# Editing a minibinder against a plant phosphatidylethanolamine-binding protein

The target is a phosphatidylethanolamine-binding protein from land plants (Embryophyta). Its site consists of a helix and neighbouring loops, with both hydrophobic and charged side chains.

Target sequence: MAQESLRLVSPAISAHEGRLPRQYTLEGQGAKKDMSPPLEWYGVPDGTRSLALVVQDIDADPVLPWTHWVVANITPDTKGLPEGFSGAGGNARGDDAVQEGINDWKQLGWRGPVPDSEGHRIRFKIYALDDVLSLGNKVTVDKVMLAIEGHVLAEADLTAVFSG

Starting binder, 68 residues in three helices: SEEEEDFLRNAESYFRRKMKNFSLEQVLEFREKLKARNEAFGIGDDPIDILFLEAMEKLFKEFIKLKQ

Predicted structure:
Amino acid sequence: MAQESLRLVSPAISAHEGRLPRQYTLEGQGAKKDMSPPLEWYGVPDGTRSLALVVQDIDADPVLPWTHWVVANITPDTKGLPEGFSGAGGNARGDDAVQEGINDWKQLGWRGPVPDSEGHRIRFKIYALDDVLSLGNKVTVDKVMLAIEGHVLAEADLTAVFSG
Amino acid sequence: SEEEEDFLRNAESYFRRKMKNFSLEQVLEFREKLKARNEAFGIGDDPIDILFLEAMEKLFKEFIKLKQ
Repeated sequence: MAQESLRLVSPAISAHEGRLPRQYTLEGQGAKKDMSPPLEWYGVPDGTRSLALVVQDIDADPVLPWTHWVVANITPDTKGLPEGFSGAGGNARGDDAVQEGINDWKQLGWRGPVPDSEGHRIRFKIYALDDVLSLGNKVTVDKVMLAIEGHVLAEADLTAVFSG
Repeated sequence: SEEEEDFLRNAESYFRRKMKNFSLEQVLEFREKLKARNEAFGIGDDPIDILFLEAMEKLFKEFIKLKQ
């Protein structure tokens, strides 16, 4: 039972004691800035047809969390996303299932925390779904959250703390 | 259609769960912020967008009435 549980980790965040490394923040570190963090997951249930990833600042707004990243229709045999996956055409054009959504800065893909978010918890959440999502041309977190309702086989999360 | 009915049922489940513990002030704030976000993103051209927006407004009207 424990081995079959869905689990989400980030080697970069773990190595940084649960804090978000600066290269994943908007200000960054030298030439490395605003990169999507590396993620790995394990224990994807049998019957999974797609996965969705939602990354939100859960301390920014109690009513409407601020979305940093949303990725939908990740194939079930995918075991993680590499560092810098977002925004650089990380999925090949031939992989028409995977979609990045519009974040709360009105941009596709990842955008990292800014200094106003000092101390905030950034939650990475992965959902294993029994279906492939139909989201239309513009993917948003609200569309994803609605579309996954009733289809979640498992979910897991990882929280990183932003410190500037 | 059956797909549309399933979508609306799932939307109802989602919004009821999301707003379960919201005060009236929080329901109104959520509606206003979500509407503004969708407008800023240009949501409304796709058939799925239309269903989403309709479900959203229907449920907000219901929850506002219940919280009054």

The target helix carries D142, K143, M145 and L146, with E149 just beyond it. The target loops include D61 to P65, I102 to K106, and N137 to T140.

Every structure and change in binding here comes from prediction, not measurement. Each design is made from, and compared with, the running best, initially the starting binder.

## Design 1

Q: What do A11E and S13T do in helix 1?

A: The design ranks far worse. In the starting binder, A11 rests on target L146 and S13 hydrogen-bonds to target E149. The variant cannot be placed reliably, so a penalty for putting charge beside leucine is only a guess.

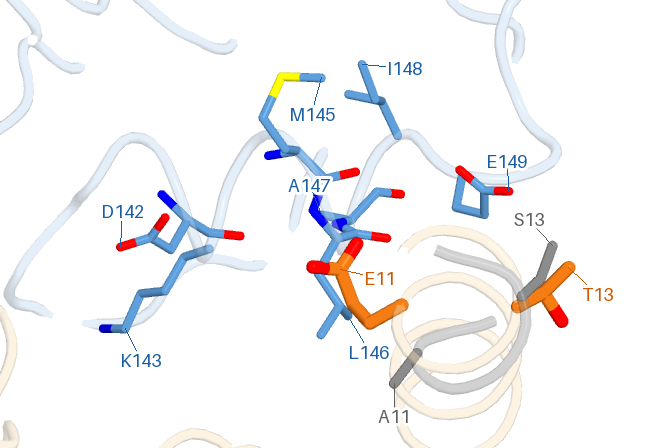
A11E and S13T laid onto the earlier pose near target L146 and E149, with old side chains gray, new ones orange and target residues blue. These views use one predicted model apiece and draw its polar contacts as dashes; only those that persist from model to model count as bonds in the text.

## Design 2

Q: How do F41D in helix 2 and D49Q in helix 3 fare?

A: Predicted affinity falls. D41 still touches target I102 and T140 and forms a salt bridge with target K106, but lies near the like-charged target D142. Q49 gives up the salt bridge to target K143. Either edit could be responsible.

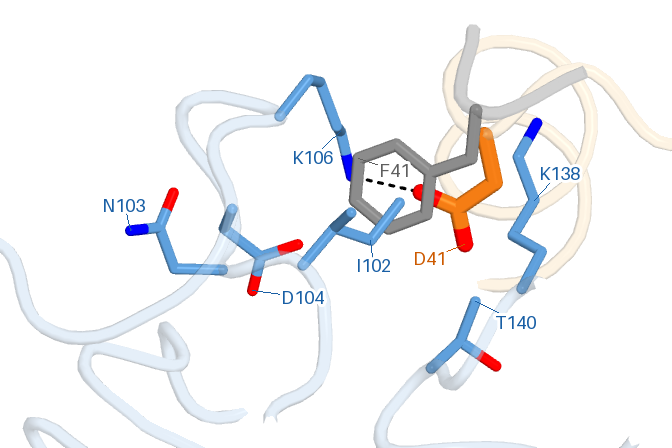
F41D beside target I102, K106 and T140.

## Design 3

Q: What follows from R17Y in helix 1 and L34M in helix 2?

A: The pair is predicted to destabilize the complex. Neutral Y17 loses arginine's salt bridge to target E149, which may outweigh M34 reaching target L64 as well as D142.

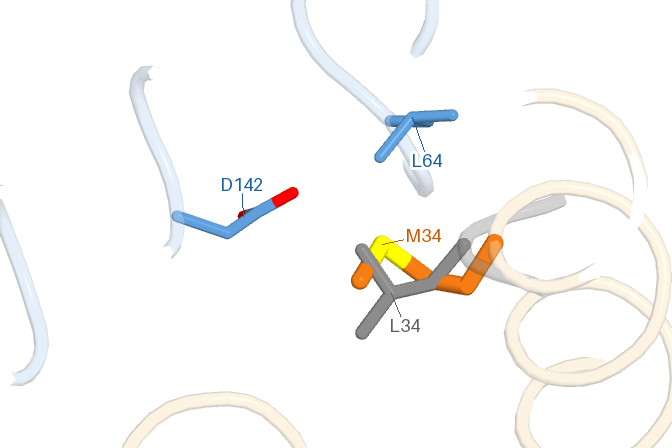
L34M with target L64 and D142.

## Design 4

Q: What about A11V and R17H in helix 1, with I48N in helix 3?

A: This design is far inferior by the score. V11 stays against target L146, but H17 drops the salt bridge to target E149 and N48 leaves target S134. The two losses may add up.

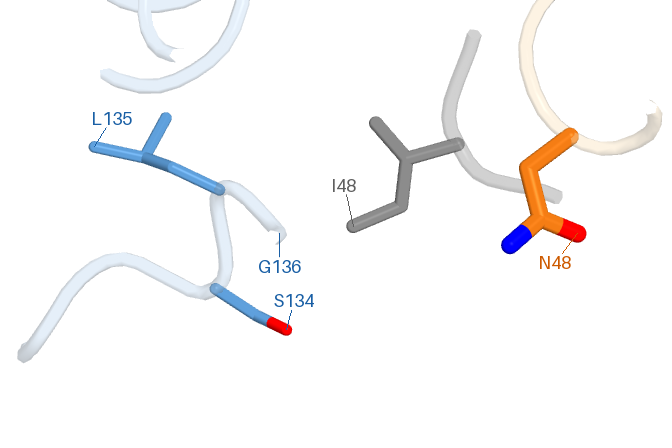
I48N near target S134, L135 and G136.

## Design 5

Q: How do N10A in helix 1 and F30Y in helix 2 compare?

A: They rank better and become the running best. Position 10 still touches target E149, and the ring at 30 still lies against target V63 and L64. These unchanged contacts do not explain the gain.

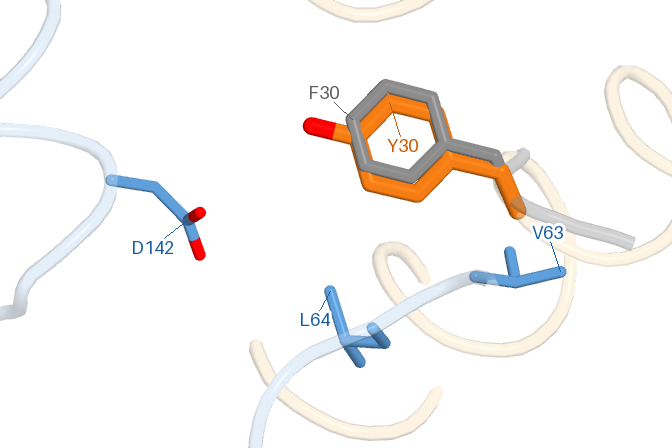
F30Y with target V63, L64 and D142.

## Design 6

Q: What does I43A do in the loop after helix 2?

A: Predicted affinity falls. Alanine loses isoleucine's packing against target K138 and T140, and binder G42 loses its backbone hydrogen bond to target K138. Although helix 2 gains contacts, the larger side chain probably helps seat this loop.

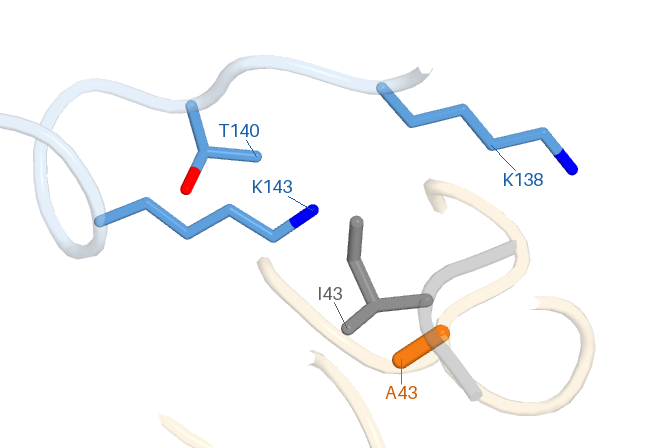
I43A near target K138, T140 and K143.

## Design 7

Q: What happens with K18R in helix 1, plus K33A and R37D in helix 2?

A: They are predicted to stabilize the complex, and all three carry forward. Position 37 trades salt bridges to target D104 and D142 for one to target K106, and nestles against target I102 and T140. R18 pairs with target D142, where lysine only grazed a target loop, while A33 gives up target D61 and L64. The binder shifts, and its Y14 gains a hydrogen bond to target D142. The benefit may come from this rearrangement as a whole.

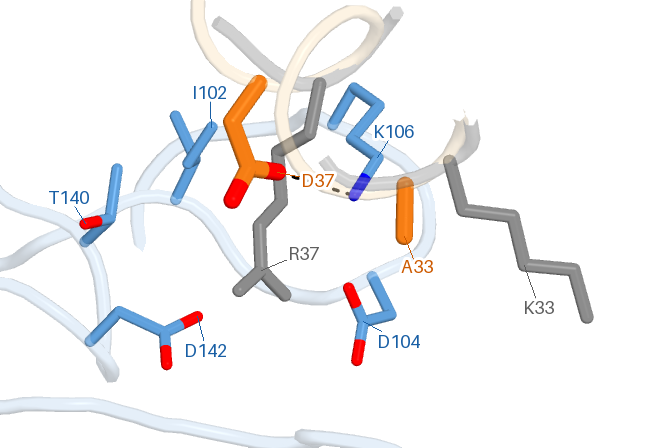
R37D and K33A near target D104, K106 and D142, with the old binder laid onto the new pose.

## Design 8

Q: How do Q26L and Y30F fare in helix 2?

A: They rank far worse. In the running best, Q26 touches target V63, and Y30 now hydrogen-bonds to target D142. Phenylalanine cannot make that bond, but the variant's placement is too uncertain to establish a cause.

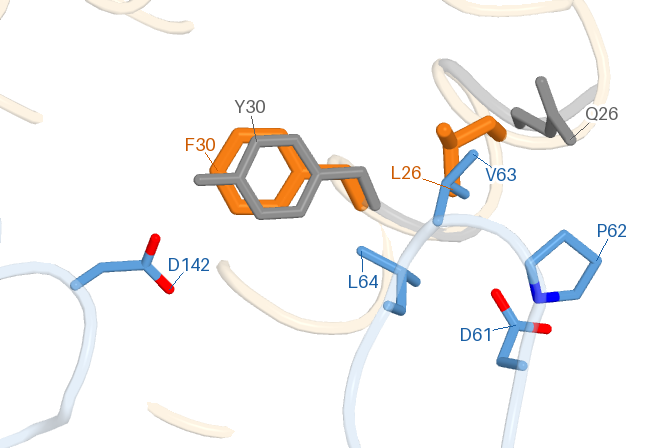
Y30F and Q26L laid onto the earlier pose near target V63, L64 and D142.

## Design 9

Q: What does A33K, restoring lysine in helix 2, do?

A: Predicted affinity rises, making this the running best. Alanine grazes target K106, and lysine only brushes target D104 and K106. Binder F15 and F22 gain contacts while D49 and F52 lose some, so the cause is unclear. A positive charge may suit the nearby acids.

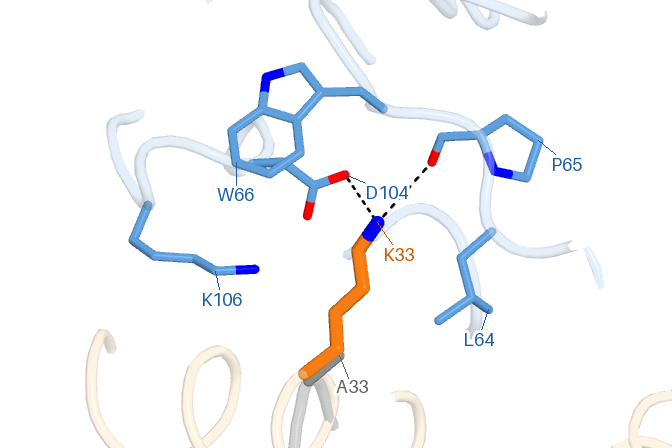
A33K near target L64, D104 and K106.

## Design 10

Q: And D37R, restoring arginine in helix 2?

A: It is inferior by the score. R37 regains target D104 and D142 but abandons target I102, T140 and K106. The binder shifts, recovering early helix 1 contacts while R18 loses target D142. This single edit shows that aspartate is favored here despite neighbouring acids, perhaps for the pose it supports.

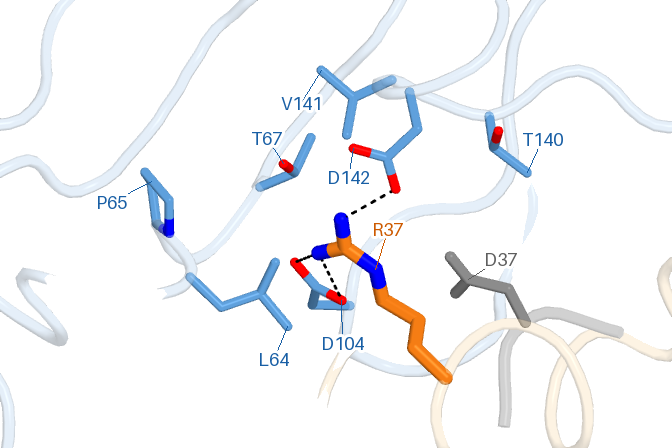
D37R with target L64, D104 and D142.

## Design 11

Q: What comes of S13R in helix 1 and I48Y in helix 3?

A: The design is superior by the score, and both edits are kept. Neither position holds a consistent target contact before or after. Binder D49 regains its salt bridge to target K143, and F52 settles against target D142 and K143, suggesting an indirect effect.

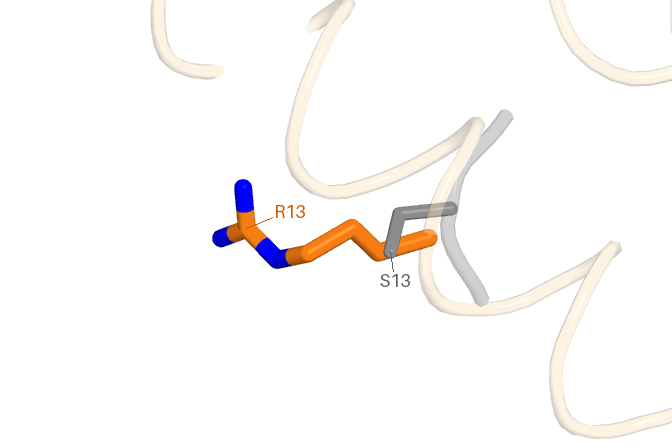
S13R, with no target residue close enough to draw.

## Design 12

Q: What do D37R and F41Q in helix 2 do with L66K in helix 3?

A: Predicted affinity falls sharply. R37 again swaps target K106 for the target's acids, and the binder shifts. Q41 hydrogen-bonds to the backbone of target I102 and N103 but lacks phenylalanine's packing on target K138 and V139. Binder position 66 stays off the interface, making the helix 2 edits likelier causes.

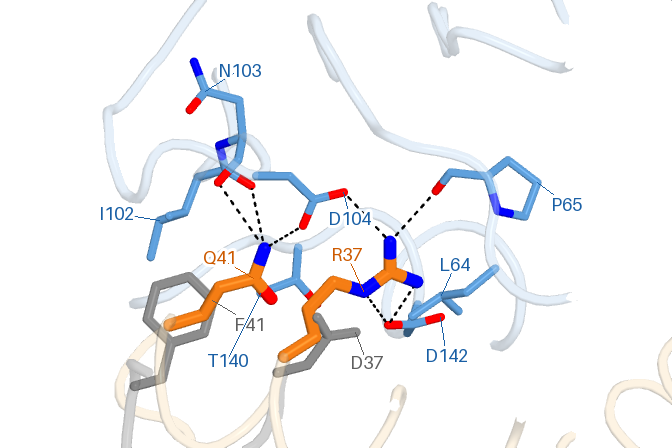
D37R and F41Q near target I102, D104 and D142, with the old binder laid onto the new pose.

## Design 13

Q: How about R18M in helix 1 with F41Y in helix 2?

A: The design ranks far worse. R18 in the running best hydrogen-bonds to the backbone of target V63, a bond methionine's side chain cannot donate. Y41 keeps the ring's packing and adds bonds to the backbone of target I102 and V139. Losing arginine looks costly, though a penalty for the hydroxyl remains possible.

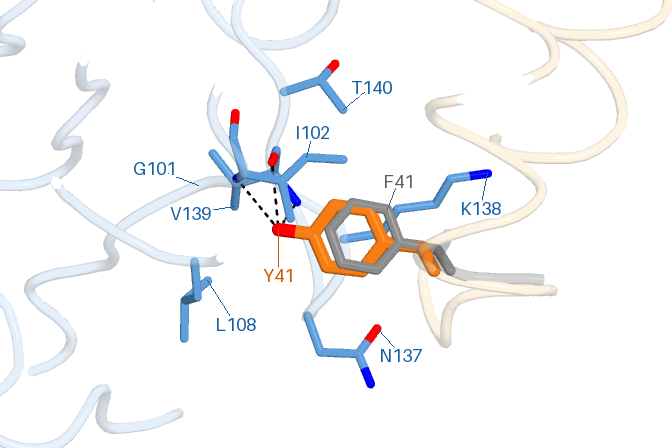
F41Y among target I102, K138, V139 and T140.

## Design 14

Q: What does E29D do in helix 2?

A: Predicted affinity is about unchanged, and the running best keeps E29. The shorter acid remains near the like-charged target D61 and stops touching target L64, suggesting that this contact matters little.

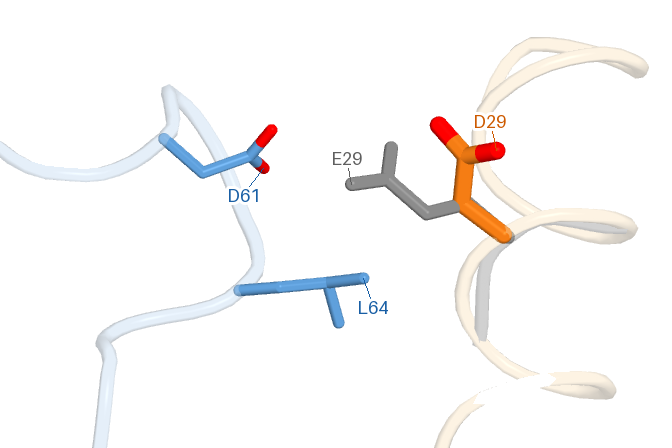
E29D with target D61 and L64.

## Design 15

Q: What follows from A11E, F41Y and F52W, one in each helix?

A: They are predicted to destabilize the complex greatly. The binder sits differently: position 41 leaves its usual patch for target L108, and W52 meets target K106 instead of the target helix. E11 loses alanine's slight touch on target L146. Added bulk or charge could drive the move.

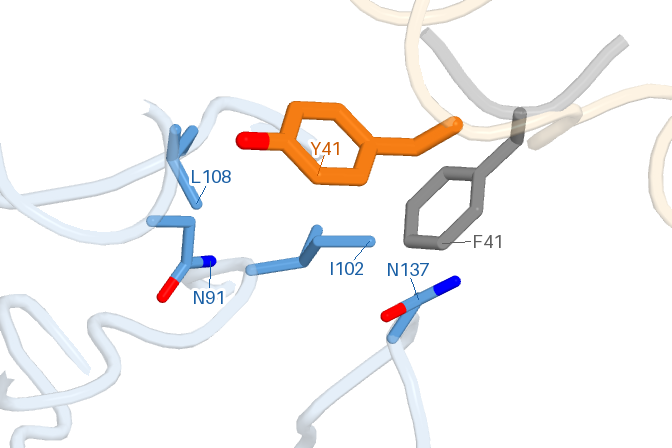
F41Y near target I102 and L108, with the old binder laid onto the new pose.

## Design 16

Q: How does F7A in helix 1 fare with Y30L and A36E in helix 2?

A: The design ranks worse. A7 no longer reaches target L146, L30 keeps target L64 but loses D142, and E36 only skims target K106, where alanine packed. Binder Y14 also loses target D142. Removing two aromatic rings plausibly contributes.

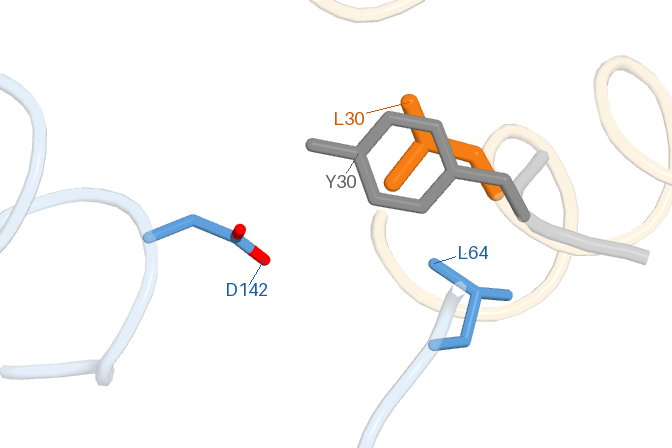
Y30L with target L64 and D142.

## Design 17

Q: What about R18Y in helix 1 and F22Y in the following loop?

A: Predicted affinity falls steeply. Y18 loses the hydrogen bond to the backbone of target V63, and Y22 keeps target L64 but leaves V63. Binder K33 also loses a salt bridge to target D104. A looser hold on the target's V63 loop may explain the result.

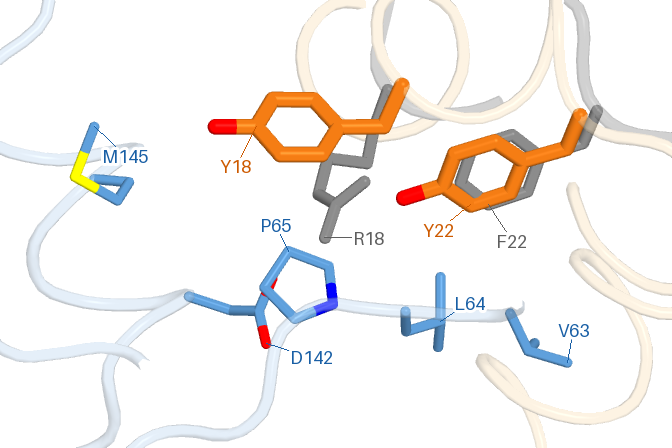
F22Y and R18Y near target V63, L64 and D142.

## Design 18

Q: What does Y30F do alone in helix 2?

A: It is predicted to destabilize the complex. The ring still lies against target L64 and D142, but the hydrogen bond to D142 disappears. Since only the hydroxyl is removed, that bond probably matters in this pose.

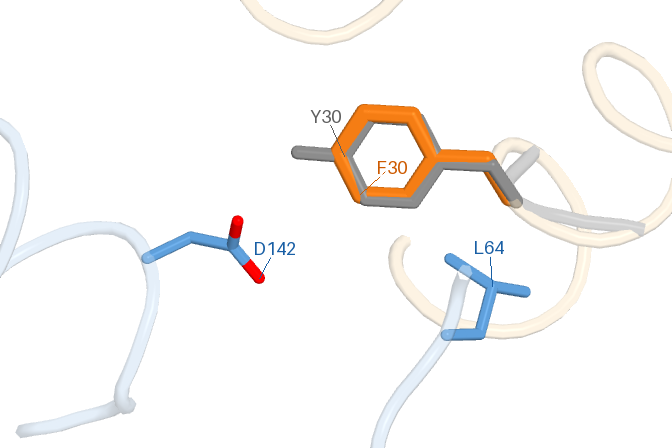
Y30F beside target L64 and D142.

## The overall best

Design 11 is the overall best. It ranks far better than the start, has a confidently predicted interface, and carries N10A, S13R, K18R, F30Y, R37D and I48Y.

Final sequence: SEEEEDFLRAAERYFRRRMKNFSLEQVLEYREKLKADNEAFGIGDDPYDILFLEAMEKLFKEFIKLKQ

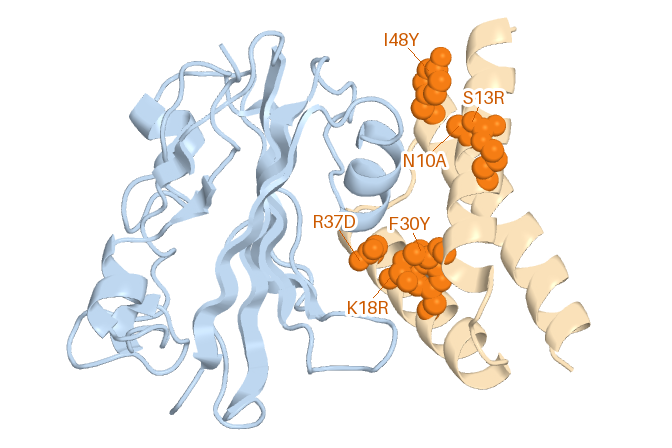
The final complex, with the target pale blue, the binder pale orange and side chains that differ from the start as orange spheres.

## What this target wants

The predictions favor aromatic packing across the site: binder F7, Y14 and F52 around target L146, F22 on target V63 and L64, and F41 against target I102 and K138 to T140. These roles rest on modelled contacts and combined edits, whereas a single edit supports isoleucine over alanine at binder position 43.

They also favor polar partners for the target's charges. Target D142 takes hydrogen bonds from binder Y14 and Y30, and in the final model binder K33 pairs with target D104 and D142. Binder D37 and D49 meet target K106 and K143 respectively, while R18 donates a hydrogen bond to the backbone of target V63. Single edits back Y30, K33 and D37, and binder position 29 tolerates either acid.

In this pose, the predictions argue against arginine at binder position 37 and against removing the hydroxyl at 30. Replacing binder R18 or F41, or placing glutamate at 11, also accompanies worse rankings every time, though always alongside other edits.